User: A lone tyrosine sits near the end of my target, the DUF6752 domain-containing protein from Nocardioides, and I have a 90-residue minibinder to go with it.

Target sequence: MSQVSGSEPSSALGPVGKVKQAVRRGIPSRAEVEDLRARVRELEEAVAECRRHHHRTAELTDLVQALLVPLATRDDAALQQVLREYTDQLG

Starting binder: MSKKELEESIIKLIFKLNKIILEDVYELSELVKKANLPEESKKEYEELVKEVKELAEKLFEKAKTIDEKIKLLKKMLKTINKMIKIVEEA

Co-folded model of the target and the binder:
């Protein structure tokens, strides 16, 4: 949906009249198109933010899972390696 | 690294992860305020927030061993994954 330009005045109909005529024919008005575009941008931003949280949570989950087995087996060397690999990433 | 130093580093990491998780809950909750969730989804989301906060309290106040703390972190992450899915579906 790239067409927003040319918000031209109508010679026979003012901006309000032009919007009403478009709605009557089932064609979305310029105002309705701009509102839809704004909502799409808001959704895209929310999706991007949610995607960052998903990725961060996956990283934390991997870290926690990587700690579980060495903790259960008391493998200090494995614990140190997990700590080394992830401490700089989180810091 | 001595065993004591290793355990202290792991405990510090656990509390850092707890802080990061709670920050994510705050940020997700801000998204929920902007999203127009169905009432049932909003109610489910709020129950999950309560669960995460209770797990964080247990981690801070009741868990004694590193194993107990790690298990609580795992539950917190599982809970926040459910919260993220609710927001994604909005």

How is each mutation judged?

Expert: Structures and outcomes alike are computed, with a prediction model's interface score deciding each effect and nothing measured in a lab. Each trial mutates the best design so far and is compared with it.

User: What do I10V and D67I do, in the binder's first and third helices?

Expert: The modelled interface improves greatly, and both are kept. The start has no reliable placement, but now binder Val10 rests on target Leu79 and Leu83, and Ile67 on target Leu71. Removing a charge beside a leucine plausibly helps, though neither mutation is tested alone.

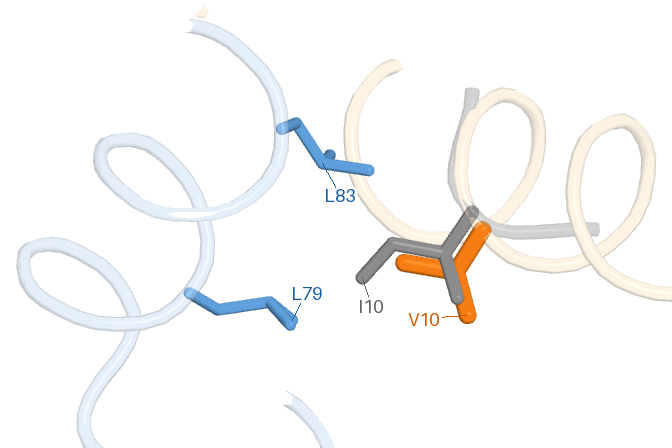
I10V beside target Leu79 and Leu83, with the old side chain gray, the new one orange and target residues blue. These views use one predicted model apiece and draw its polar contacts as dashes; the text follows the consensus of the predictions, so the two can differ.

User: What about I67M with L73R, both in the third helix?

Expert: The pair is far inferior by the score, and the model cannot place the binder with confidence. Ile67 had met target Leu71, while Leu73 grazed target Val64. Arginine may be unwelcome on that nonpolar surface.

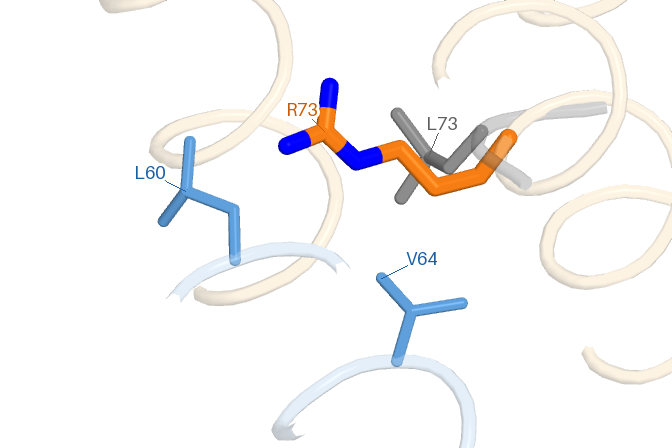
L73R near target Leu60 and Val64, with the variant laid onto the earlier pose.

User: And K16F with I80N?

Expert: The score is about level, so neither is kept. The binder sits differently: first-helix position 16 loses its hydrogen bond to target Tyr86, while position 80 trades a light touch on target Thr57 for a hydrogen bond to His54.

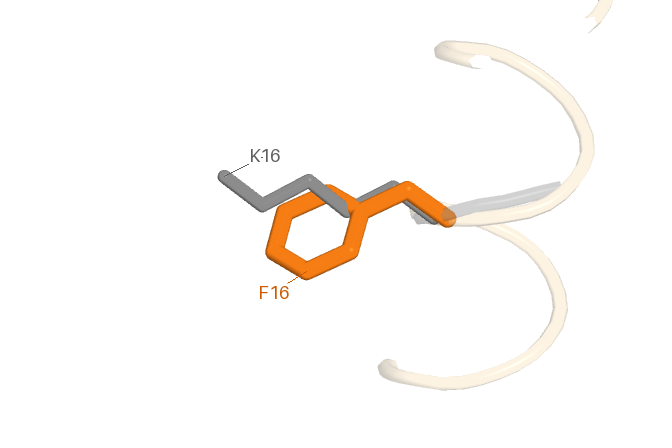
K16F, with the old binder laid onto the new pose and no target residue close enough to draw.

User: How do L6Y and I67W fare?

Expert: They are predicted to diminish binding sharply, leaving no dependable pose. Leu6, early in the first helix, had fitted against target Asp76, Leu79 and Gln80, and Ile67 against Leu71. The rings may be too bulky.

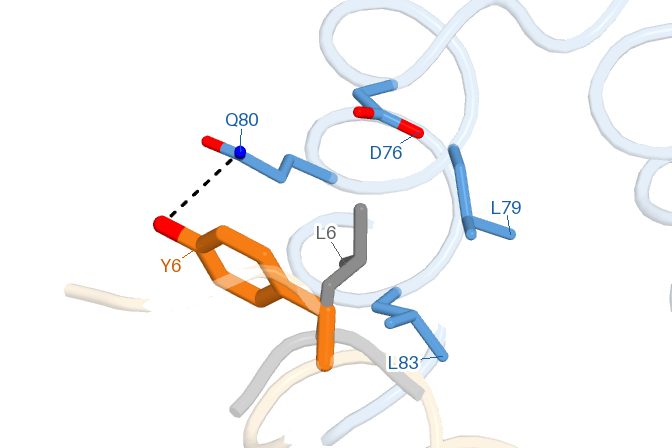
L6Y among target Asp76, Leu79, Gln80 and Leu83.

User: What of L13I and I20Q, along the first helix?

Expert: This variant is a poorer predicted binder. Position 13 leaves target Leu63 and Tyr86 for Leu83, and position 20 still brushes target Leu60 but no longer Arg56. Binder Leu17 gains contact with Leu60, evidently without compensating.

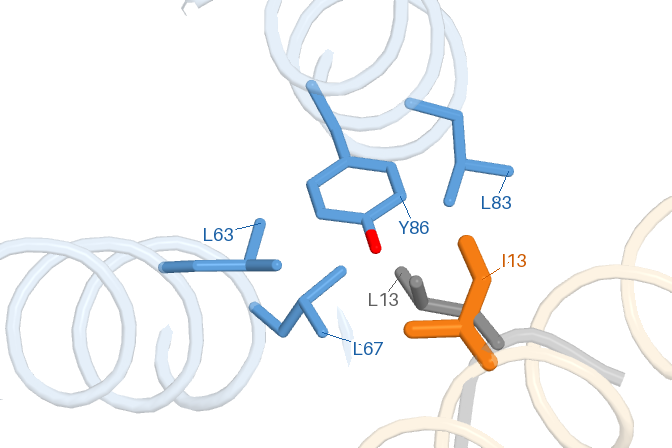
L13I with target Leu63, Leu67, Leu83 and Tyr86.

User: Suppose I20Q comes with E27L, I66M and L77A?

Expert: The modelled interface deteriorates badly, and the pose shifts. Position 27 loses its hydrogen bond to target His53, Gln20 skims His53 and Thr57, and position 66 moves from target Leu71 to Leu68. Third-helix Leu77 had covered target Leu60, Thr61 and Val64, whereas alanine offers only a backbone hydrogen bond to His54. Losing that nonpolar anchor may let the binder slide.

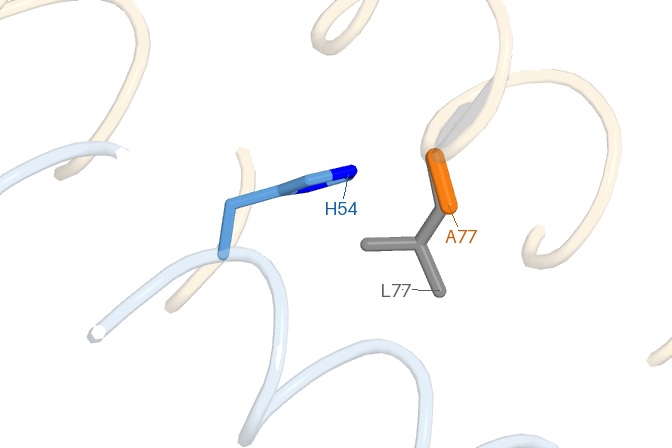
L77A near target His54, with the old binder laid onto the new pose.

User: How about S9Q, I20V, L28Q and L77Q?

Expert: The calculation strongly disfavors them and finds no convincing pose. Ser9 and Ile20 had only light contacts, but Leu28 lay on target His53 and Leu77 on the patch around target Leu60. Making both leucines polar is a plausible cause.

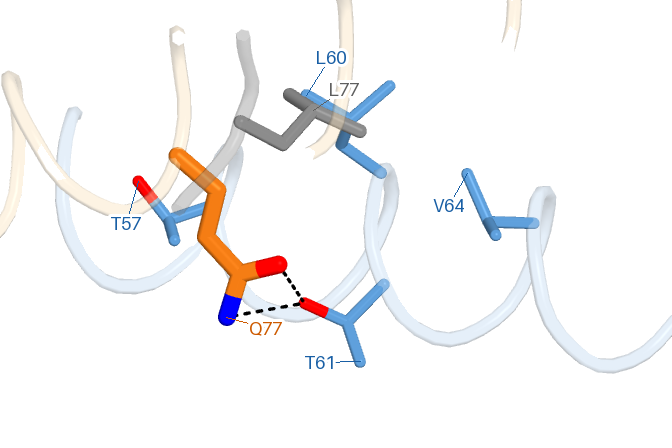
L77Q facing target Thr57, Leu60, Thr61 and Val64.

User: And L6F, I67D, K74A and L77G?

Expert: The result is far inferior by the score, with no trustworthy placement. Aspartate returns to the position that met target Leu71, and the side chains at 74 and 77 that lay on target Val64 are stripped away. Phenylalanine might also crowd target Leu79.

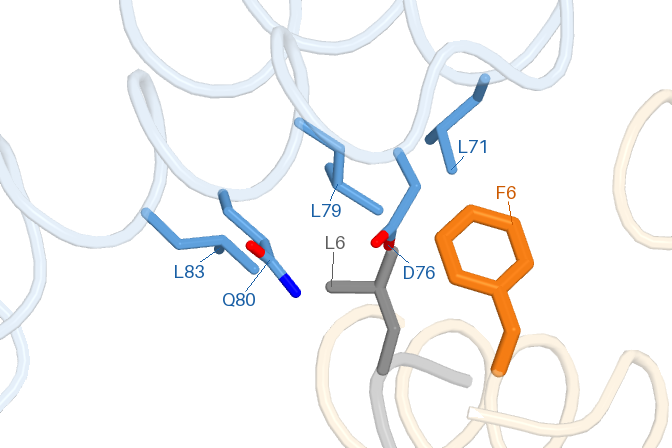
L6F with target Leu71, Asp76, Leu79, Gln80 and Leu83.

User: What happens with L17I and I80L?

Expert: They are predicted to boost binding, and both join the best design so far. First-helix position 17 now reaches target Leu60 as well as Leu63, and third-helix position 80 settles more fully on target Thr57. Binder Leu73 also closes on target Val64, suggesting that different branching gives a snugger fit.

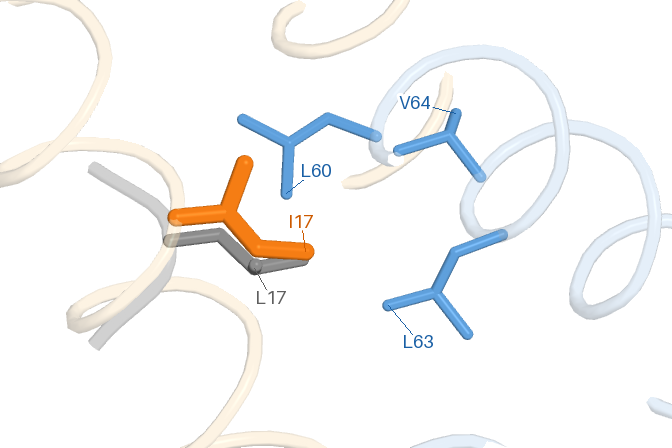
L17I beside target Leu60, Leu63 and Val64.

User: What about I70L and L77F in the third helix?

Expert: The calculation disfavors them. Position 70 keeps target Leu67 and Leu68 and exchanges Leu71 for Val64, while Phe77 adds target Thr57 and Thr61 to Leu60 and Val64. However, binder Leu6 loses target Leu79 and Ile17 loses Leu63, so the ring may wedge the first helix away.

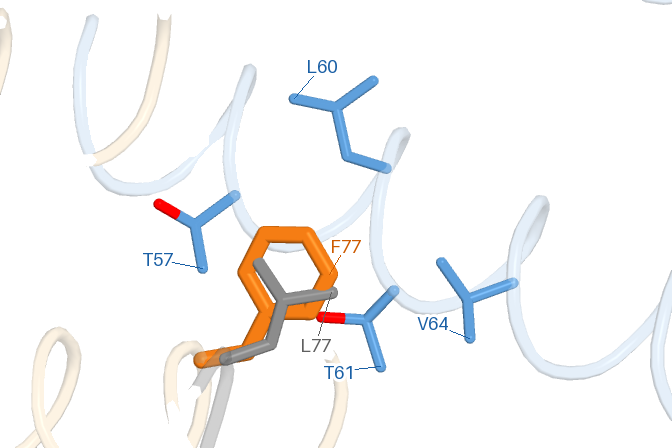
L77F against target Thr57, Leu60, Thr61 and Val64.

User: And L6F, I67D and K74A with E88K?

Expert: This is a much poorer predicted binder, without a settled pose. Glu88, late in the third helix, had touched target Cys50 and hydrogen-bonded to His54. The other mutations recur from an earlier loss, and Leu77 is intact here, so that loss need not have come from its removal.

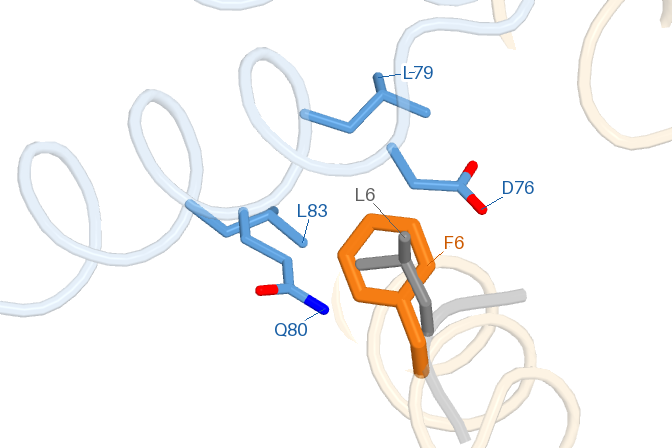
L6F near target Asp76, Leu79, Gln80 and Leu83.

User: How do the neighbors K16R and I17A do?

Expert: The modelled interface deteriorates. Lys16 had grazed target Tyr86, and arginine instead lies on Leu90 and hydrogen-bonds to its backbone. Ala17 hardly reaches target Leu60 and leaves Leu63, while binder Leu13 loses Tyr86. The lost nonpolar packing probably outweighs the gains.

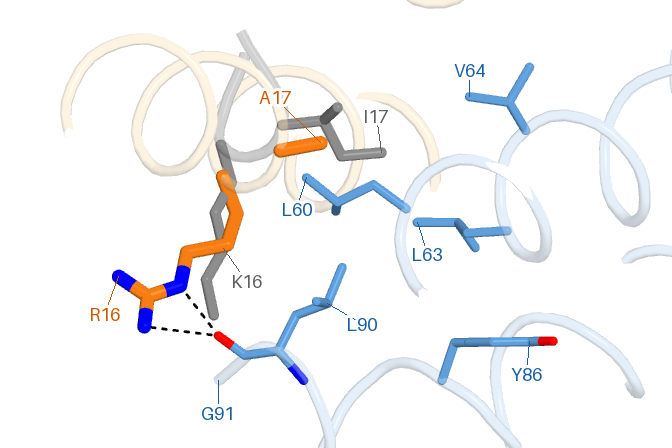
K16R and I17A with target Leu60, Leu63, Val64, Tyr86, Leu90 and Gly91.

User: What of M1Y and L31K, at opposite ends of the first helix?

Expert: Predicted binding is essentially unchanged, and neither is kept. Tyr1, in the terminal loop, turns a faint contact with target Gln80 into packing and a backbone hydrogen bond. Lys31 gives up target Ala46 but forms a salt bridge with Glu49. Losses elsewhere, including binder Asp24's hydrogen bond to target His53, may offset this.

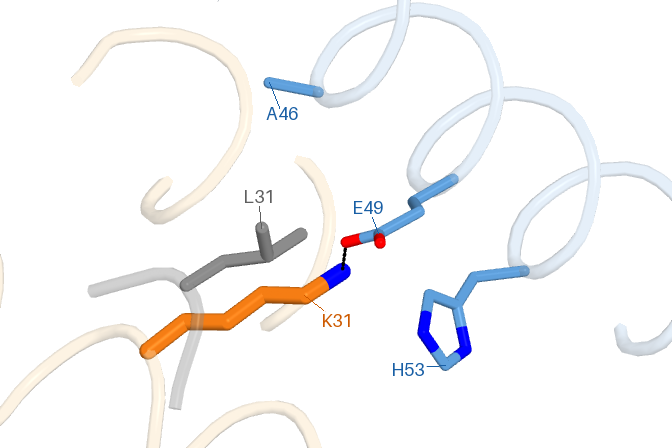
L31K near target Ala46, Glu49 and His53.

User: And E27Y with I70W?

Expert: They are far inferior by the score, and the binder's placement becomes uncertain. Glu27 had hydrogen-bonded to target His53, despite the like charge of nearby Glu49. Ile70 had nestled among target Leu67, Leu68 and Leu71, where tryptophan may not fit.

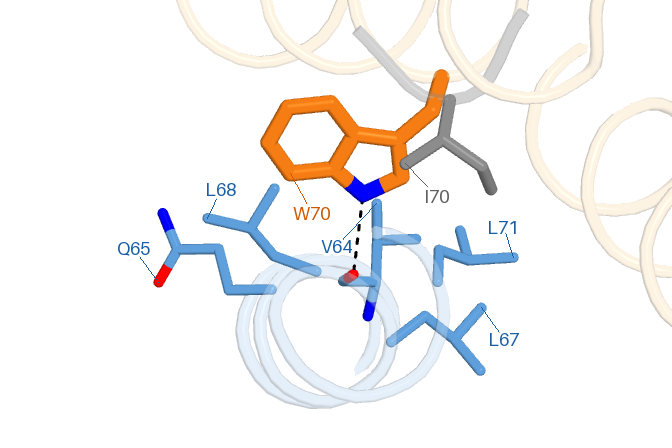
I70W among target Val64, Gln65, Leu67, Leu68 and Leu71.

User: What do V10A and L77I do?

Expert: They are predicted to diminish binding greatly. Ala10 loses target Leu79 and only skims Leu83, while Ile77 keeps target Leu60 and Val64. That points to a gap at position 10, though isoleucine's shape could also matter.

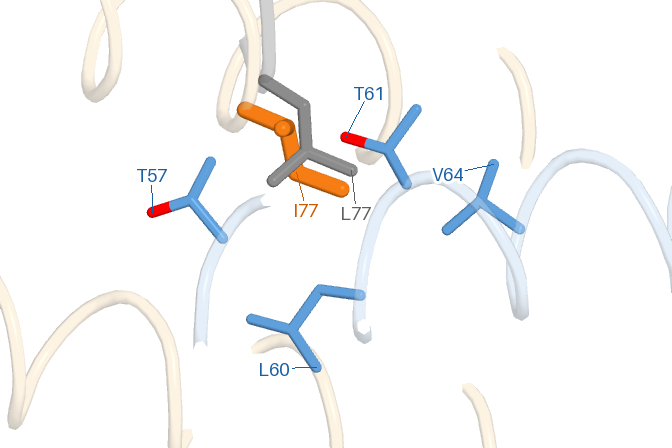
L77I beside target Thr57, Leu60, Thr61 and Val64.

User: How about L13F and L28I?

Expert: The variant is a poorer predicted binder. Phe13 keeps target Tyr86 and trades Leu63 for Leu67, Leu83 and Leu90, while position 28 stays on target His53. Binder Ile17 loses target Leu60, so the ring may gain its reach at a neighbor's expense.

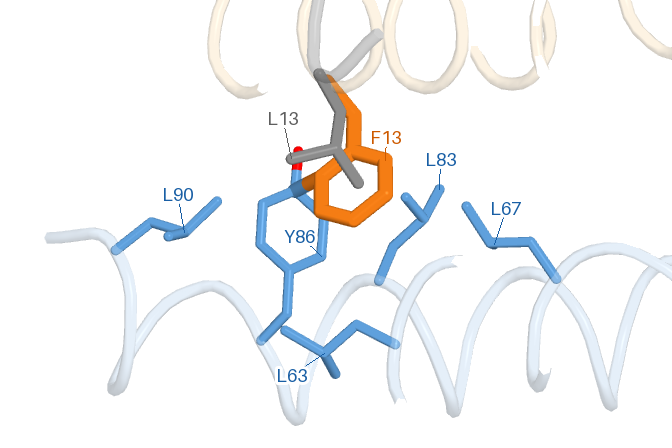
L13F with target Leu63, Leu67, Leu83, Tyr86 and Leu90.

User: And K3R, L13I, D24T and I70L?

Expert: The set is superior by the score, and all are carried forward. At the start of the first helix, Arg3 turns a slight touch on target Asp76 into a salt bridge, despite nearby Arg74. Farther along, Thr24 stays on target His53 without the old hydrogen bond, and hydrogen-bonds to Arg56 in place of a salt bridge. Ile13 keeps target Tyr86 but not Leu63, and Leu70 again swaps target Leu71 for Val64.

Binder Lys74 and Asn81 also gain hydrogen bonds to target Gln65 and His54, respectively. L13I and I70L each appeared in a losing trial, so their worth may depend on context.

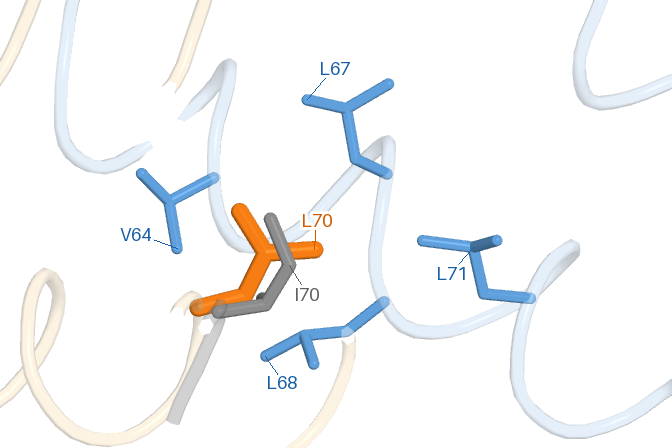
I70L against target Val64, Leu67, Leu68 and Leu71.

User: What about V10P, I20L, L28F and L77Y?

Expert: The modelled interface deteriorates severely, and no credible pose remains. The old side chains had rested on the target from Leu83 to His53. Proline probably disrupts the first helix, and tyrosine may crowd target Thr57, Leu60 and Thr61.

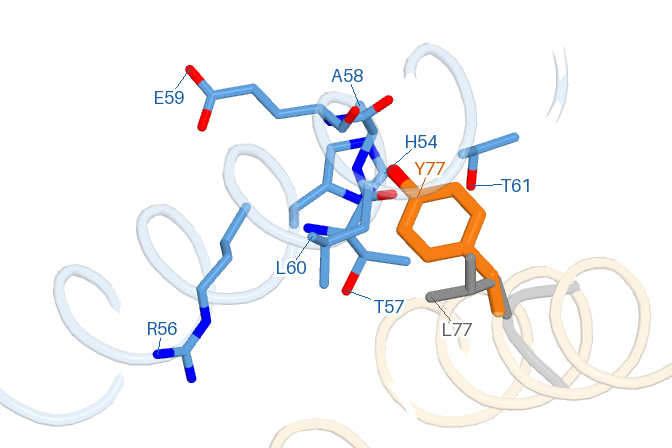
L77Y near target His54 and Arg56 through Thr61, with the variant laid onto the earlier pose.

User: And I20E with K74A?

Expert: The calculation has no real preference, so neither is kept. Glu20 turns packing on target Arg56 into a salt bridge and still meets Leu60. Ala74 loses the hydrogen bond to target Gln65 and only brushes it and Val64. K74A is tolerated here, which casts suspicion on its partners in the earlier losses.

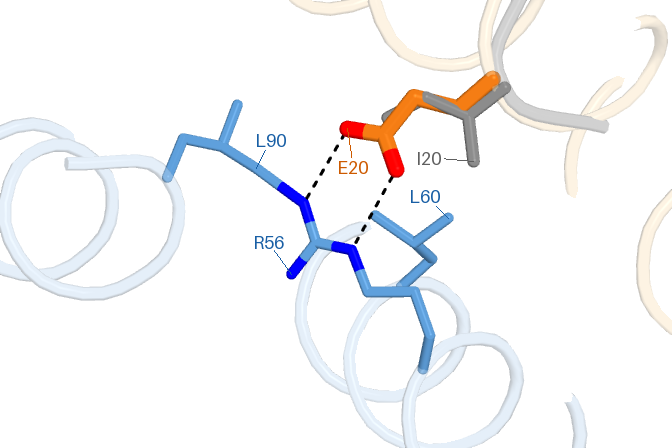
I20E with target Arg56, Leu60 and Leu90.

User: Which design is best overall, and what does this target want?

Expert: The best carries K3R, V at position 10 from I10V, L13I, L17I, D24T, D67I, I70L and I80L. It is far superior to the start by the score, with a confidently predicted interface.

Final binder: MSRKELEESVIKIIFKINKIILETVYELSELVKKANLPEESKKEYEELVKEVKELAEKLFEKAKTIIEKLKLLKKMLKTLNKMIKIVEEA

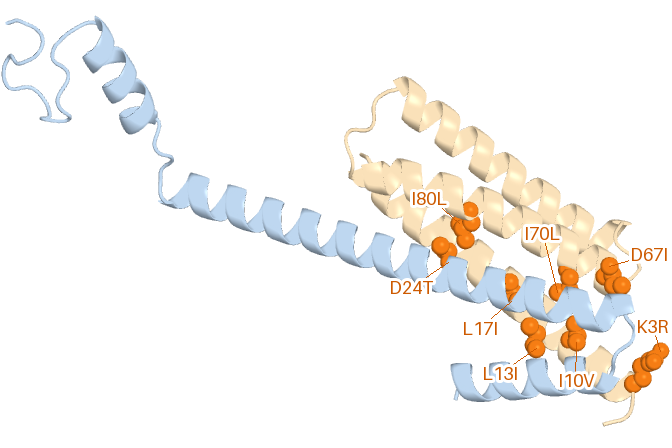
The final complex, with the target pale blue, the binder pale orange and side chains that differ from the start as orange spheres.

The predictions favor medium-sized aliphatic side chains along the binder's first and third helices. In the first, Leu6 and Val10 cover target Leu79, Ile13 meets Tyr86, and Ile17 meets Leu60. In the third, Ile67 and Leu70 cover the target's Leu67, Leu68 and Leu71, while Leu77 spans Thr57, Leu60 and Thr61.

Polar groups suit the edges, with binder Arg3 at target Asp76, Thr24 at Arg56, Glu27 at His53 and Asn81 at His54. Binder positions 16, 20, 31 and 74 appear more forgiving.

Since mutations always came in groups, the cautions are inferences. The predictions disfavor aromatic rings at binder positions 6, 13, 70 and 77, alanine at 10 or 17, and aspartate at 67. Every variant that replaced Leu77 scored lower, so they favor keeping that leucine.